Interviewer: The target is a mannan-binding lectin from the cod-like fishes, Gadoidei: MNKNSISTNEEMLHGEFLKSLNGNYRAVFQIDSNLVIYGTTALWHTDTAQTTGVRLVLQDDGNLVMVTHKKSIVWNTETKDKQVSQRMRLTLTDAGYLEITRDGEKIWTSENSKGTKP

The starting binder is a nanobody: EVQLVESGGGLVQPGGSLRLSCAASGRTFSTAAMAWFRQAPGQEREFVAGIIWFIDMTLYADSVRGRFTNSRDNSKNTLYLQMNSLRAEDTAVYYCAAQVNALRGLVNNPSVYDYWGQGTLVTVSS

This is the structural model for those sequences.
């Protein structure tokens, strides 16, 4: 898998990763359920290791959620909106951070957020 | 059981080079990550460099970036550390570590590694 992004309602499963276009970064949804951005070192993570999250989903309501088999949320970006969008995108940038855009507009970045564990 | 055997340490002058090797042997497992750590007397064990196997990604501590190169030989399940432009502060015992089966925690965290070698001494001195 060599893509740098996922789109509306797409998901990542354990072991899947995004790769930045310049090749310098990986965002890995690890088997321990942690989501980690690796560059020259581990740069950022959700701190969800050893939780029961099994899917990371970019929802059309704007929220990026990590959920269990029973659909309980173990982590999310808290970017839910009342209006849905079919133009959601989660991108691992060439600067080494994750970014969510809604209809082309940046609404969240890992540069200034660790997300929320409810 | 996995065994890790480091080699290649020794005495070298500042500005010199050394190449460390870490050979992994034992029962057949999927290697998830391998890394080099080092420990100087009176110091905590510090991350040097690592490789996440399945995504082919190499990571480096800031103190060694540009001077050290991590590489691997999948056919021999061996990790190499090419150390160039060595400095006195690089003097330490260098340890190889491995995670098997699944990637866990953060690769630069020593507590997540399942197996450790016995270490090889690198001394950088005039």
């Amino acid at each position: 898998m060599n893509k740098n992004s996922i789109s509306t309602n797409e998901e990542m499963l354990h072991g899947e990763f995004l790769k930045s276009l310049n090749g310098n970064y990986r965002a890995v949804f690890q088997i321990d359920s942690n989501l980690v951005i690796y560059g020259t070192t581990a740069l950022w993570h959700t701190d969800t290791a050893q939780t029961t999250g099994v899917r990371l989903v970019l929802q059309d309501d704007g929220n990026l959620v990590m959920v269990t088999h029973k659909k309980s949320i173990v982590w999310n970006t808290e970017t839910k909106d009342k209006q849905v969008s079919q133009r959601m995108r989660l991108t691992l940038t060439d600067a080494g951070y994750l970014e969510i855009t809604r209809d082309g507009e940046k609404i969240w970045t890992s540069e200034n957020s660790k997300g929320t564990k409810p | 059981e996995v065994q890790l055997v480091e080699s290649g340490g020794g005495l070298v002058q500042p500005g010199g080079s050394l190449r460390l090797s870490c050979a992994a042997s034992g029962r057949t497992f999927s290697t998830a990550a391998m890394a080099w750590f080092r420990q100087a007397p009176g110091q905590e064990r510090e991350f040097v460099a690592g490789i996440i196997w399945f995504i082919d990604m190499t990571l480096y501590a800031d103190s060694v970036r540009g001077r050290f190169t991590n590489s691997r030989d999948n056919s021999k399940n061996t990790l190499y550390l090419q150390m160039n432009s060595l400095r006195a502060e690089d003097t330490a015992v260098y340890y190889c570590a491995a995670q098997v089966n699944a990637l866990r925690g953060l690769v630069n965290n020593p507590s997540v590694y399942d197996y450790w070698g016995q270490g090889t001494l690198v001394t950088v001195s005039s």

Where is the site?

Designer: It spans target strands bearing F17, R26, V28, Q30, V36, Y38 and H45, and loops bearing I31, D32 and G39 to A42. Numbering runs sequentially along each chain, with no antibody scheme. All structures and binding changes here are predictions, not measurements. The starting nanobody has no reliable pose, and it is our first template, the best design so far on which mutations are made.

Interviewer: Hypothetically, would F54L in CDR2 with G105R in CDR3 make binding worse or better?

Designer: Worse, by prediction, so the template stays. One mutation removes an aromatic ring, and the other replaces flexible glycine with a long, charged side chain. Neither design docks convincingly, so contacts cannot explain the difference.

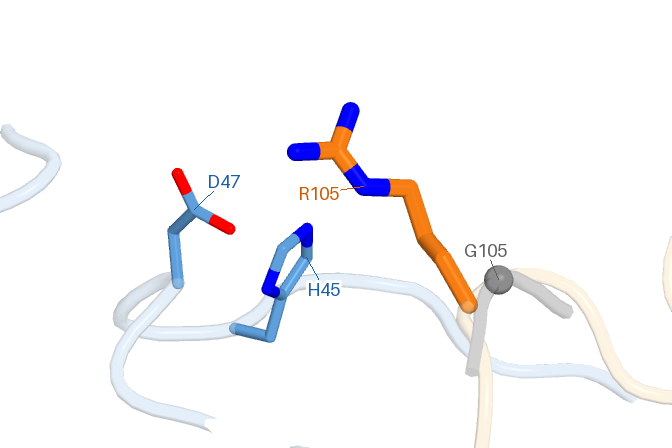
G105R near target H45 and D47, with the earlier binder laid onto the variant's pose, the old side chain gray, the new one orange and target residues blue. Each close-up shows one of several predicted models, with close polar atoms joined by dashes; some don't hold up in repeat predictions, and the text doesn't count them.

Interviewer: Does the variant with R104G and L106G, both in CDR3, bind more tightly than the template?

Designer: No, predicted binding is weaker, and we drop it. Stripping these side chains removes a charge and a hydrophobic group and may loosen the loop, but there is no trustworthy pose to check that against.

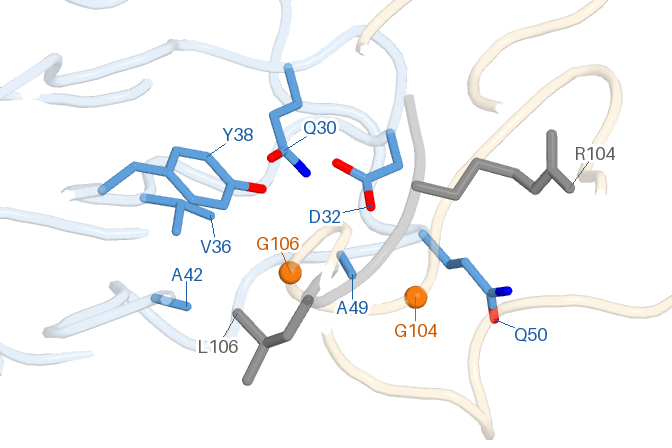
R104G and L106G with target Q30, D32, V36, Y38 and A42.

Interviewer: Would I52D and F54W in CDR2 hurt the binder's grip?

Designer: Yes, they are expected to weaken it, so neither stays. A hydrophobic residue becomes an acid and a ring grows larger. The placement remains uncertain, which leaves the cause open.

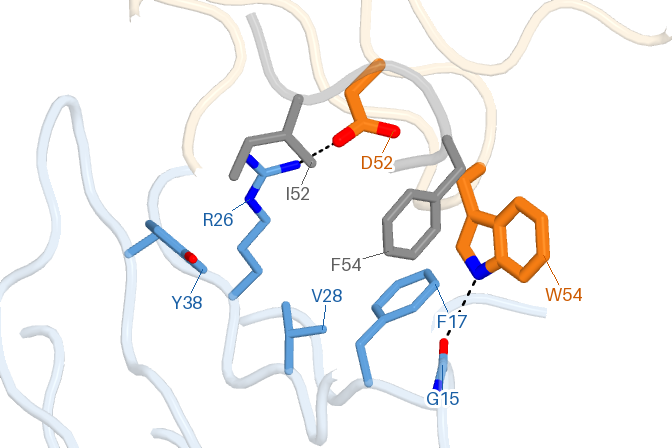
I52D and F54W with target F17, R26, V28 and Y38.

Interviewer: Frankly, are A102G and N109E in CDR3 bad news for binding?

Designer: No, good news: predicted binding rises sharply, and this becomes the template. The nanobody now adopts a well-defined pose. Yet its G102 only grazes target I31, and its E109 makes no lasting contact. Glycine may let CDR3 take a shape that fits, but that is an inference, and the glutamate could matter too.

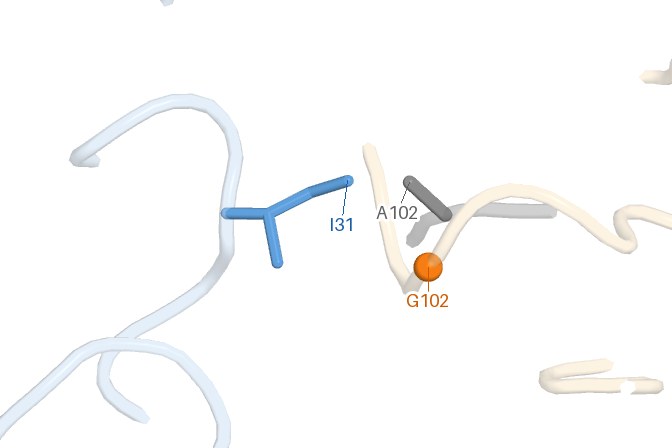
A102G beside target I31.

Interviewer: Does the variant with F29S in CDR1 and W53Y in CDR2 retain less affinity than the template?

Designer: No, it is predicted to hold more, and both mutations carry forward. Each gives a smaller, more polar side chain. Neither position keeps in touch with the target before or after, so contacts don't account for the gain.

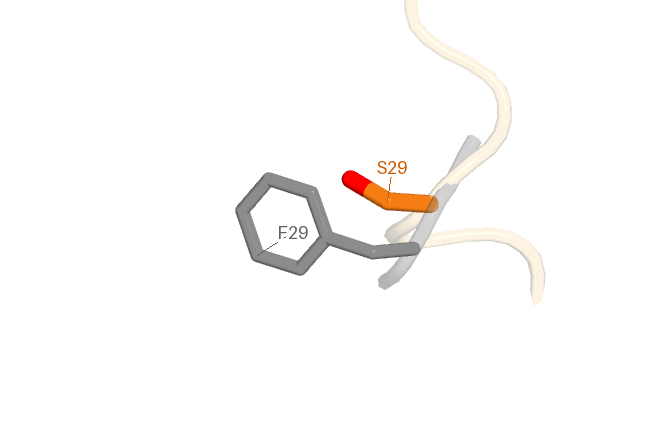
F29S, with no target residue close enough to draw.

Interviewer: Suppose L59T in CDR2 and L103N in CDR3 were introduced. What would happen to binding?

Designer: It is predicted to weaken greatly, so we keep the template. There, both leucines lie against target Y38. In the variant, T59 still reaches target T40 and T41, and N103 still reaches Q30, but both lose Y38. Binder F54 also parts from target F17, and binder L106 from A42. A tyrosine ring offers a broad surface for hydrophobic packing, which these polar replacements probably cover less well.

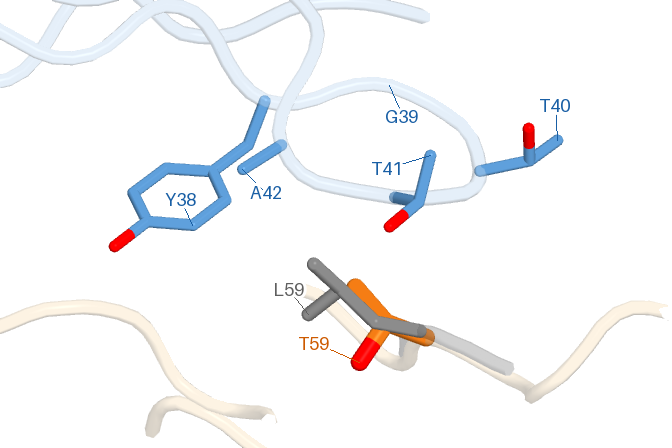
L59T with target Y38, T40 and T41.

Interviewer: Would T58F in CDR2 with R104S in CDR3 make the binder worse or better?

Designer: Worse in the predictions, and both are discarded. Binder T58 brushes target G39 and T40, while the larger phenylalanine only skims G39. Binder R104 rests against target I31 and D32, but serine keeps just D32. Binder M57 loses target Y38 as well. Arginine's reach, and perhaps its positive charge near an aspartate, may suit that loop, though either mutation could be responsible.

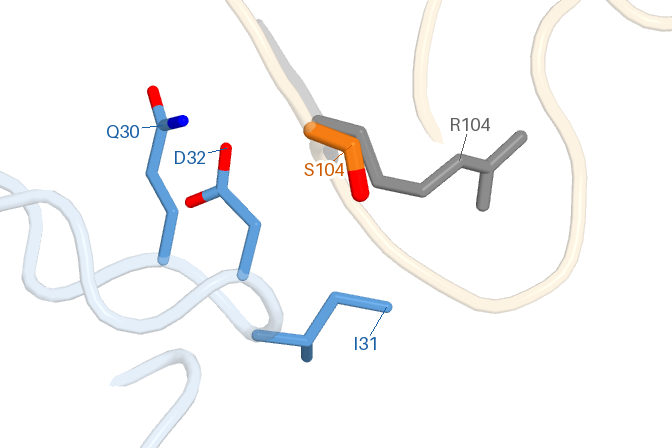
R104S with target Q30, I31 and D32.

Interviewer: With I55Y in CDR2 and R104F in CDR3, does the variant bind more tightly?

Designer: No, modelled binding is far weaker, and the template stands. Binder I55 normally nestles among target F17, R26 and V28, with its backbone hydrogen-bonded to R26, while binder R104 meets I31 and D32. With rings at both positions, no dependable pose remains. Tyrosine may be too bulky there, and phenylalanine is a poor chemical match for an aspartate.

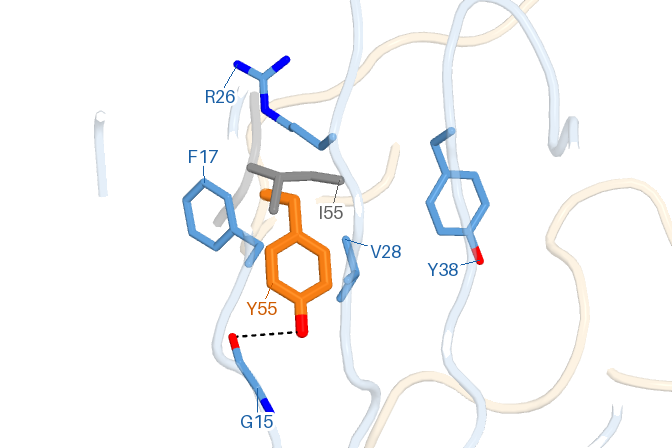
I55Y with target G15, F17, R26, V28 and Y38.

Interviewer: Would M57Q in CDR2 and L106K in CDR3 hurt its grip?

Designer: Yes, the predicted loss is large, so we leave them out. In the template, M57 lies along target R26, Y38 and G39, and L106 covers target V36, A42 and H45. The variant cannot be placed with confidence. Both hydrophobic side chains turn polar, and burying lysine's charge against valine and alanine would probably be costly.

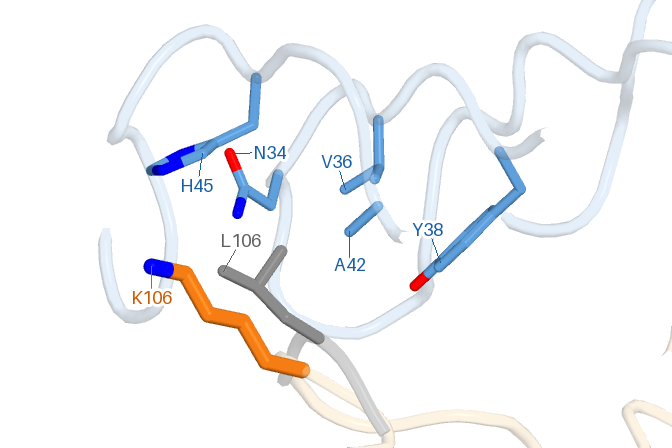
L106K with target V36, Y38, A42 and H45, the variant laid onto the earlier design's pose.

Interviewer: Are D56Q in CDR2 and V107E in CDR3 bad news?

Designer: No, good news: computed binding improves, giving a new template. Binder position 56 hydrogen-bonds to target R26 through its backbone either way, so that bond doesn't need the acid. Position 107 gives up valine's contact with target Y38, and the glutamate instead leans on T41 and hydrogen-bonds to the backbone of A42. Binder L106 loses its own contact with A42. The new bond plausibly outweighs those losses, but D56Q may contribute.

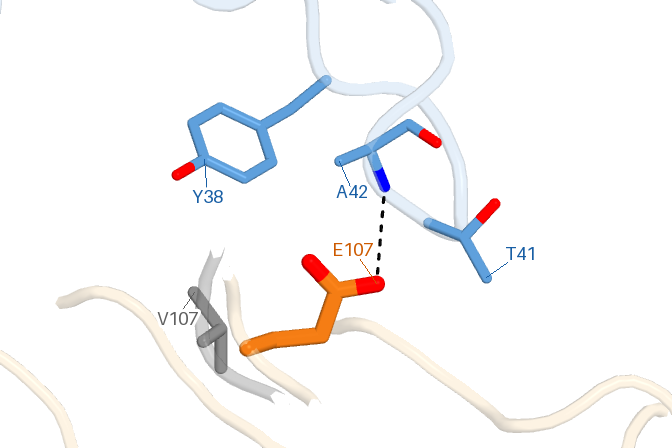
V107E with target Y38, T41 and A42.

Interviewer: Does the variant with F54W in CDR2 and L106Y in CDR3 retain less affinity?

Designer: Yes, far less by prediction, so it goes no further. The template sets F54 against target F17 and V28, and L106 against V36 and H45. Enlarging both leaves the pose unresolved. These patches may have little spare room, although we can't tell which mutation matters more.

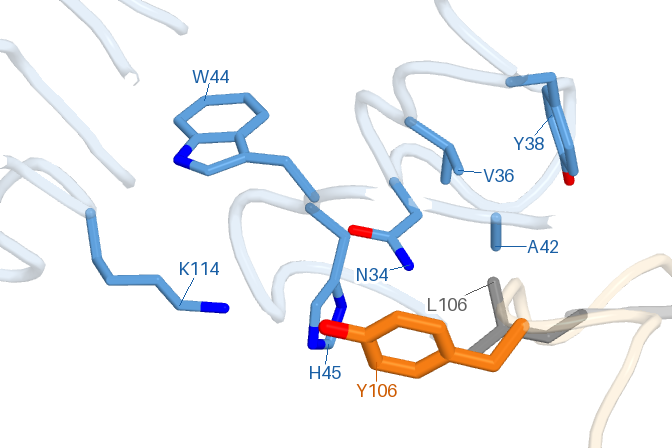
L106Y with target N34, V36, Y38, A42 and H45.

Interviewer: Suppose I55Y came with L106M instead. What would happen?

Designer: Binding is expected to fall steeply, and the template is unchanged. Binder Y55 keeps target F17, V28 and the backbone bond to R26. It adds contact with G15 and a hydrogen bond to that residue's backbone, but stops packing against R26. Binder M106 keeps target V36 and H45 and adds A42. Meanwhile, binder F54, M57 and L59 lose target V28, G39 and T41, respectively. I infer that CDR2 sits less snugly, perhaps displaced by the tyrosine, at a cost the new contacts don't repay.

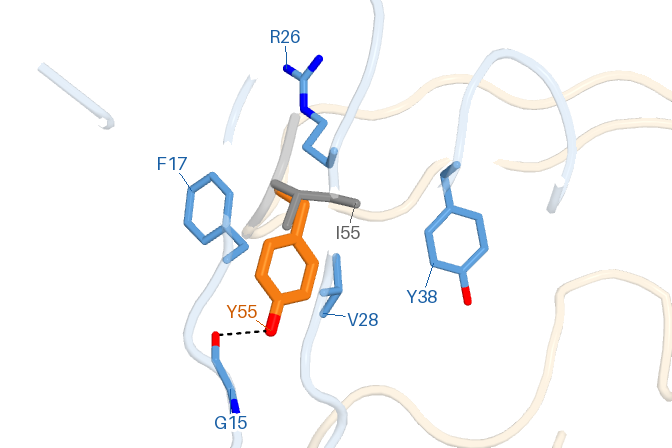
I55Y with target G15, F17, R26 and V28.

Interviewer: Hypothetically, would M57N in CDR2 with L106F in CDR3 be worse or better?

Designer: Much worse, as modelled, so neither is kept. Binder M57 lies against target R26 and G39. Asparagine still touches R26 and forms hydrogen bonds to it and to the G39 backbone. Phenylalanine at 106 retains target V36 and H45 and picks up A42. Those contacts don't explain the drop. One possibility is that the bonds barely repay the cost of stripping water from an amide, while methionine packs without that penalty.

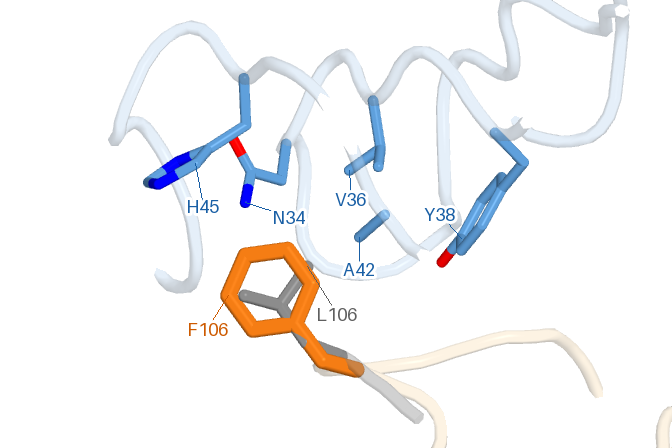
L106F with target V36, Y38, A42 and H45.

Interviewer: Does the variant with I52L and L59I, both in CDR2, bind more tightly?

Designer: No, predicted binding is far weaker, and the template remains. Binder position 52 still meets target Y38, and position 59 still meets Y38, T40 and T41. Nearby, binder I55 gains Y38, but binder L103 loses it and F54 loses V28. Leucine and isoleucine are the same size but branch differently, so the exact shape around Y38 appears to matter.

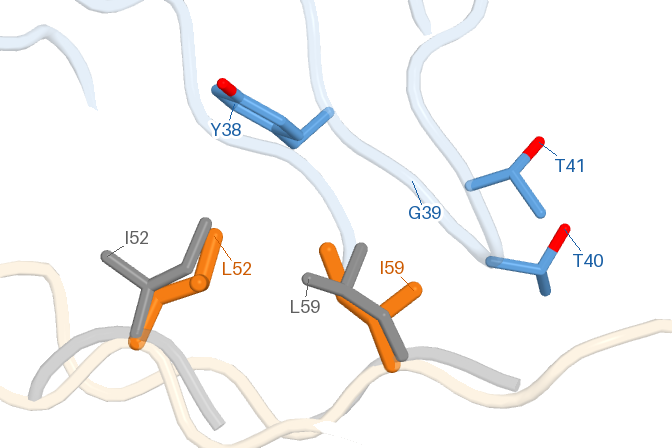
I52L and L59I with target Y38, G39, T40 and T41.

Interviewer: Would I55T in CDR2 and G102F in CDR3 hurt the grip?

Designer: Yes, severely in the predictions, so both are set aside. In the template, I55 sits among target F17, R26 and V28, and G102 just skirts I31. The variant has no credible pose. Threonine offers less hydrophobic surface, and phenylalanine may crowd a spot where CDR3 needs to stay compact.

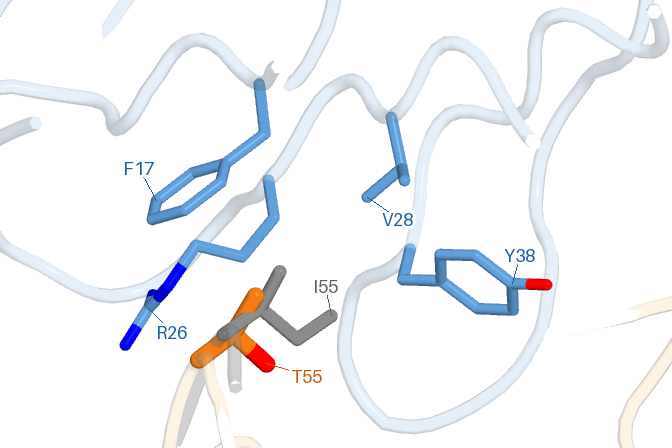
I55T with target F17, R26, V28 and Y38.

Interviewer: Which design is best overall?

Designer: The one carrying F29S, W53Y, D56Q, A102G, V107E and N109E. It has a confidently modelled interface and is predicted to bind far better than the start: EVQLVESGGGLVQPGGSLRLSCAASGRTSSTAAMAWFRQAPGQEREFVAGIIYFIQMTLYADSVRGRFTNSRDNSKNTLYLQMNSLRAEDTAVYYCAAQVNGLRGLENEPSVYDYWGQGTLVTVSS

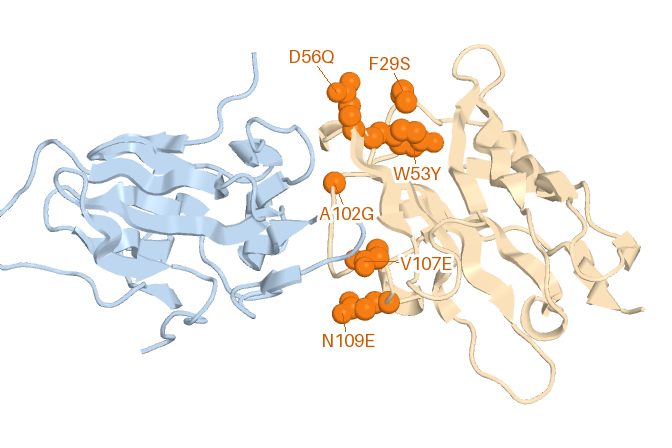
The whole final complex, with the target pale blue, the binder pale orange and side chains that differ from the start shown as orange spheres.

Interviewer: So what does this target want from a binder?

Designer: The predictions favor closely fitted hydrophobic side chains, though mutations always come in pairs, so individual preferences are inferred. Binder I52, L59 and L103 surround target Y38. Binder F54 and I55 cover target F17 and V28, M57 lies along R26 and G39, and L106 covers V36 and H45.

Polar contacts complete the interface. The backbones of binder I55 and Q56 bond to target R26, and that of G105 to Q30, D32 and Y38. In the framework, Y60 makes a backbone bond with target T40, which R65 also touches. The favored design has a long arginine at 104 beside target I31 and D32, a glutamate at 107 reaching the A42 backbone, and a small glycine at 102.

The predictions argue against polar or charged replacements at the hydrophobic positions, larger rings at 54, 55 and 106, and even swapping leucine and isoleucine around Y38. They give no reason to chase an extra hydrogen bond at the expense of the surrounding fit.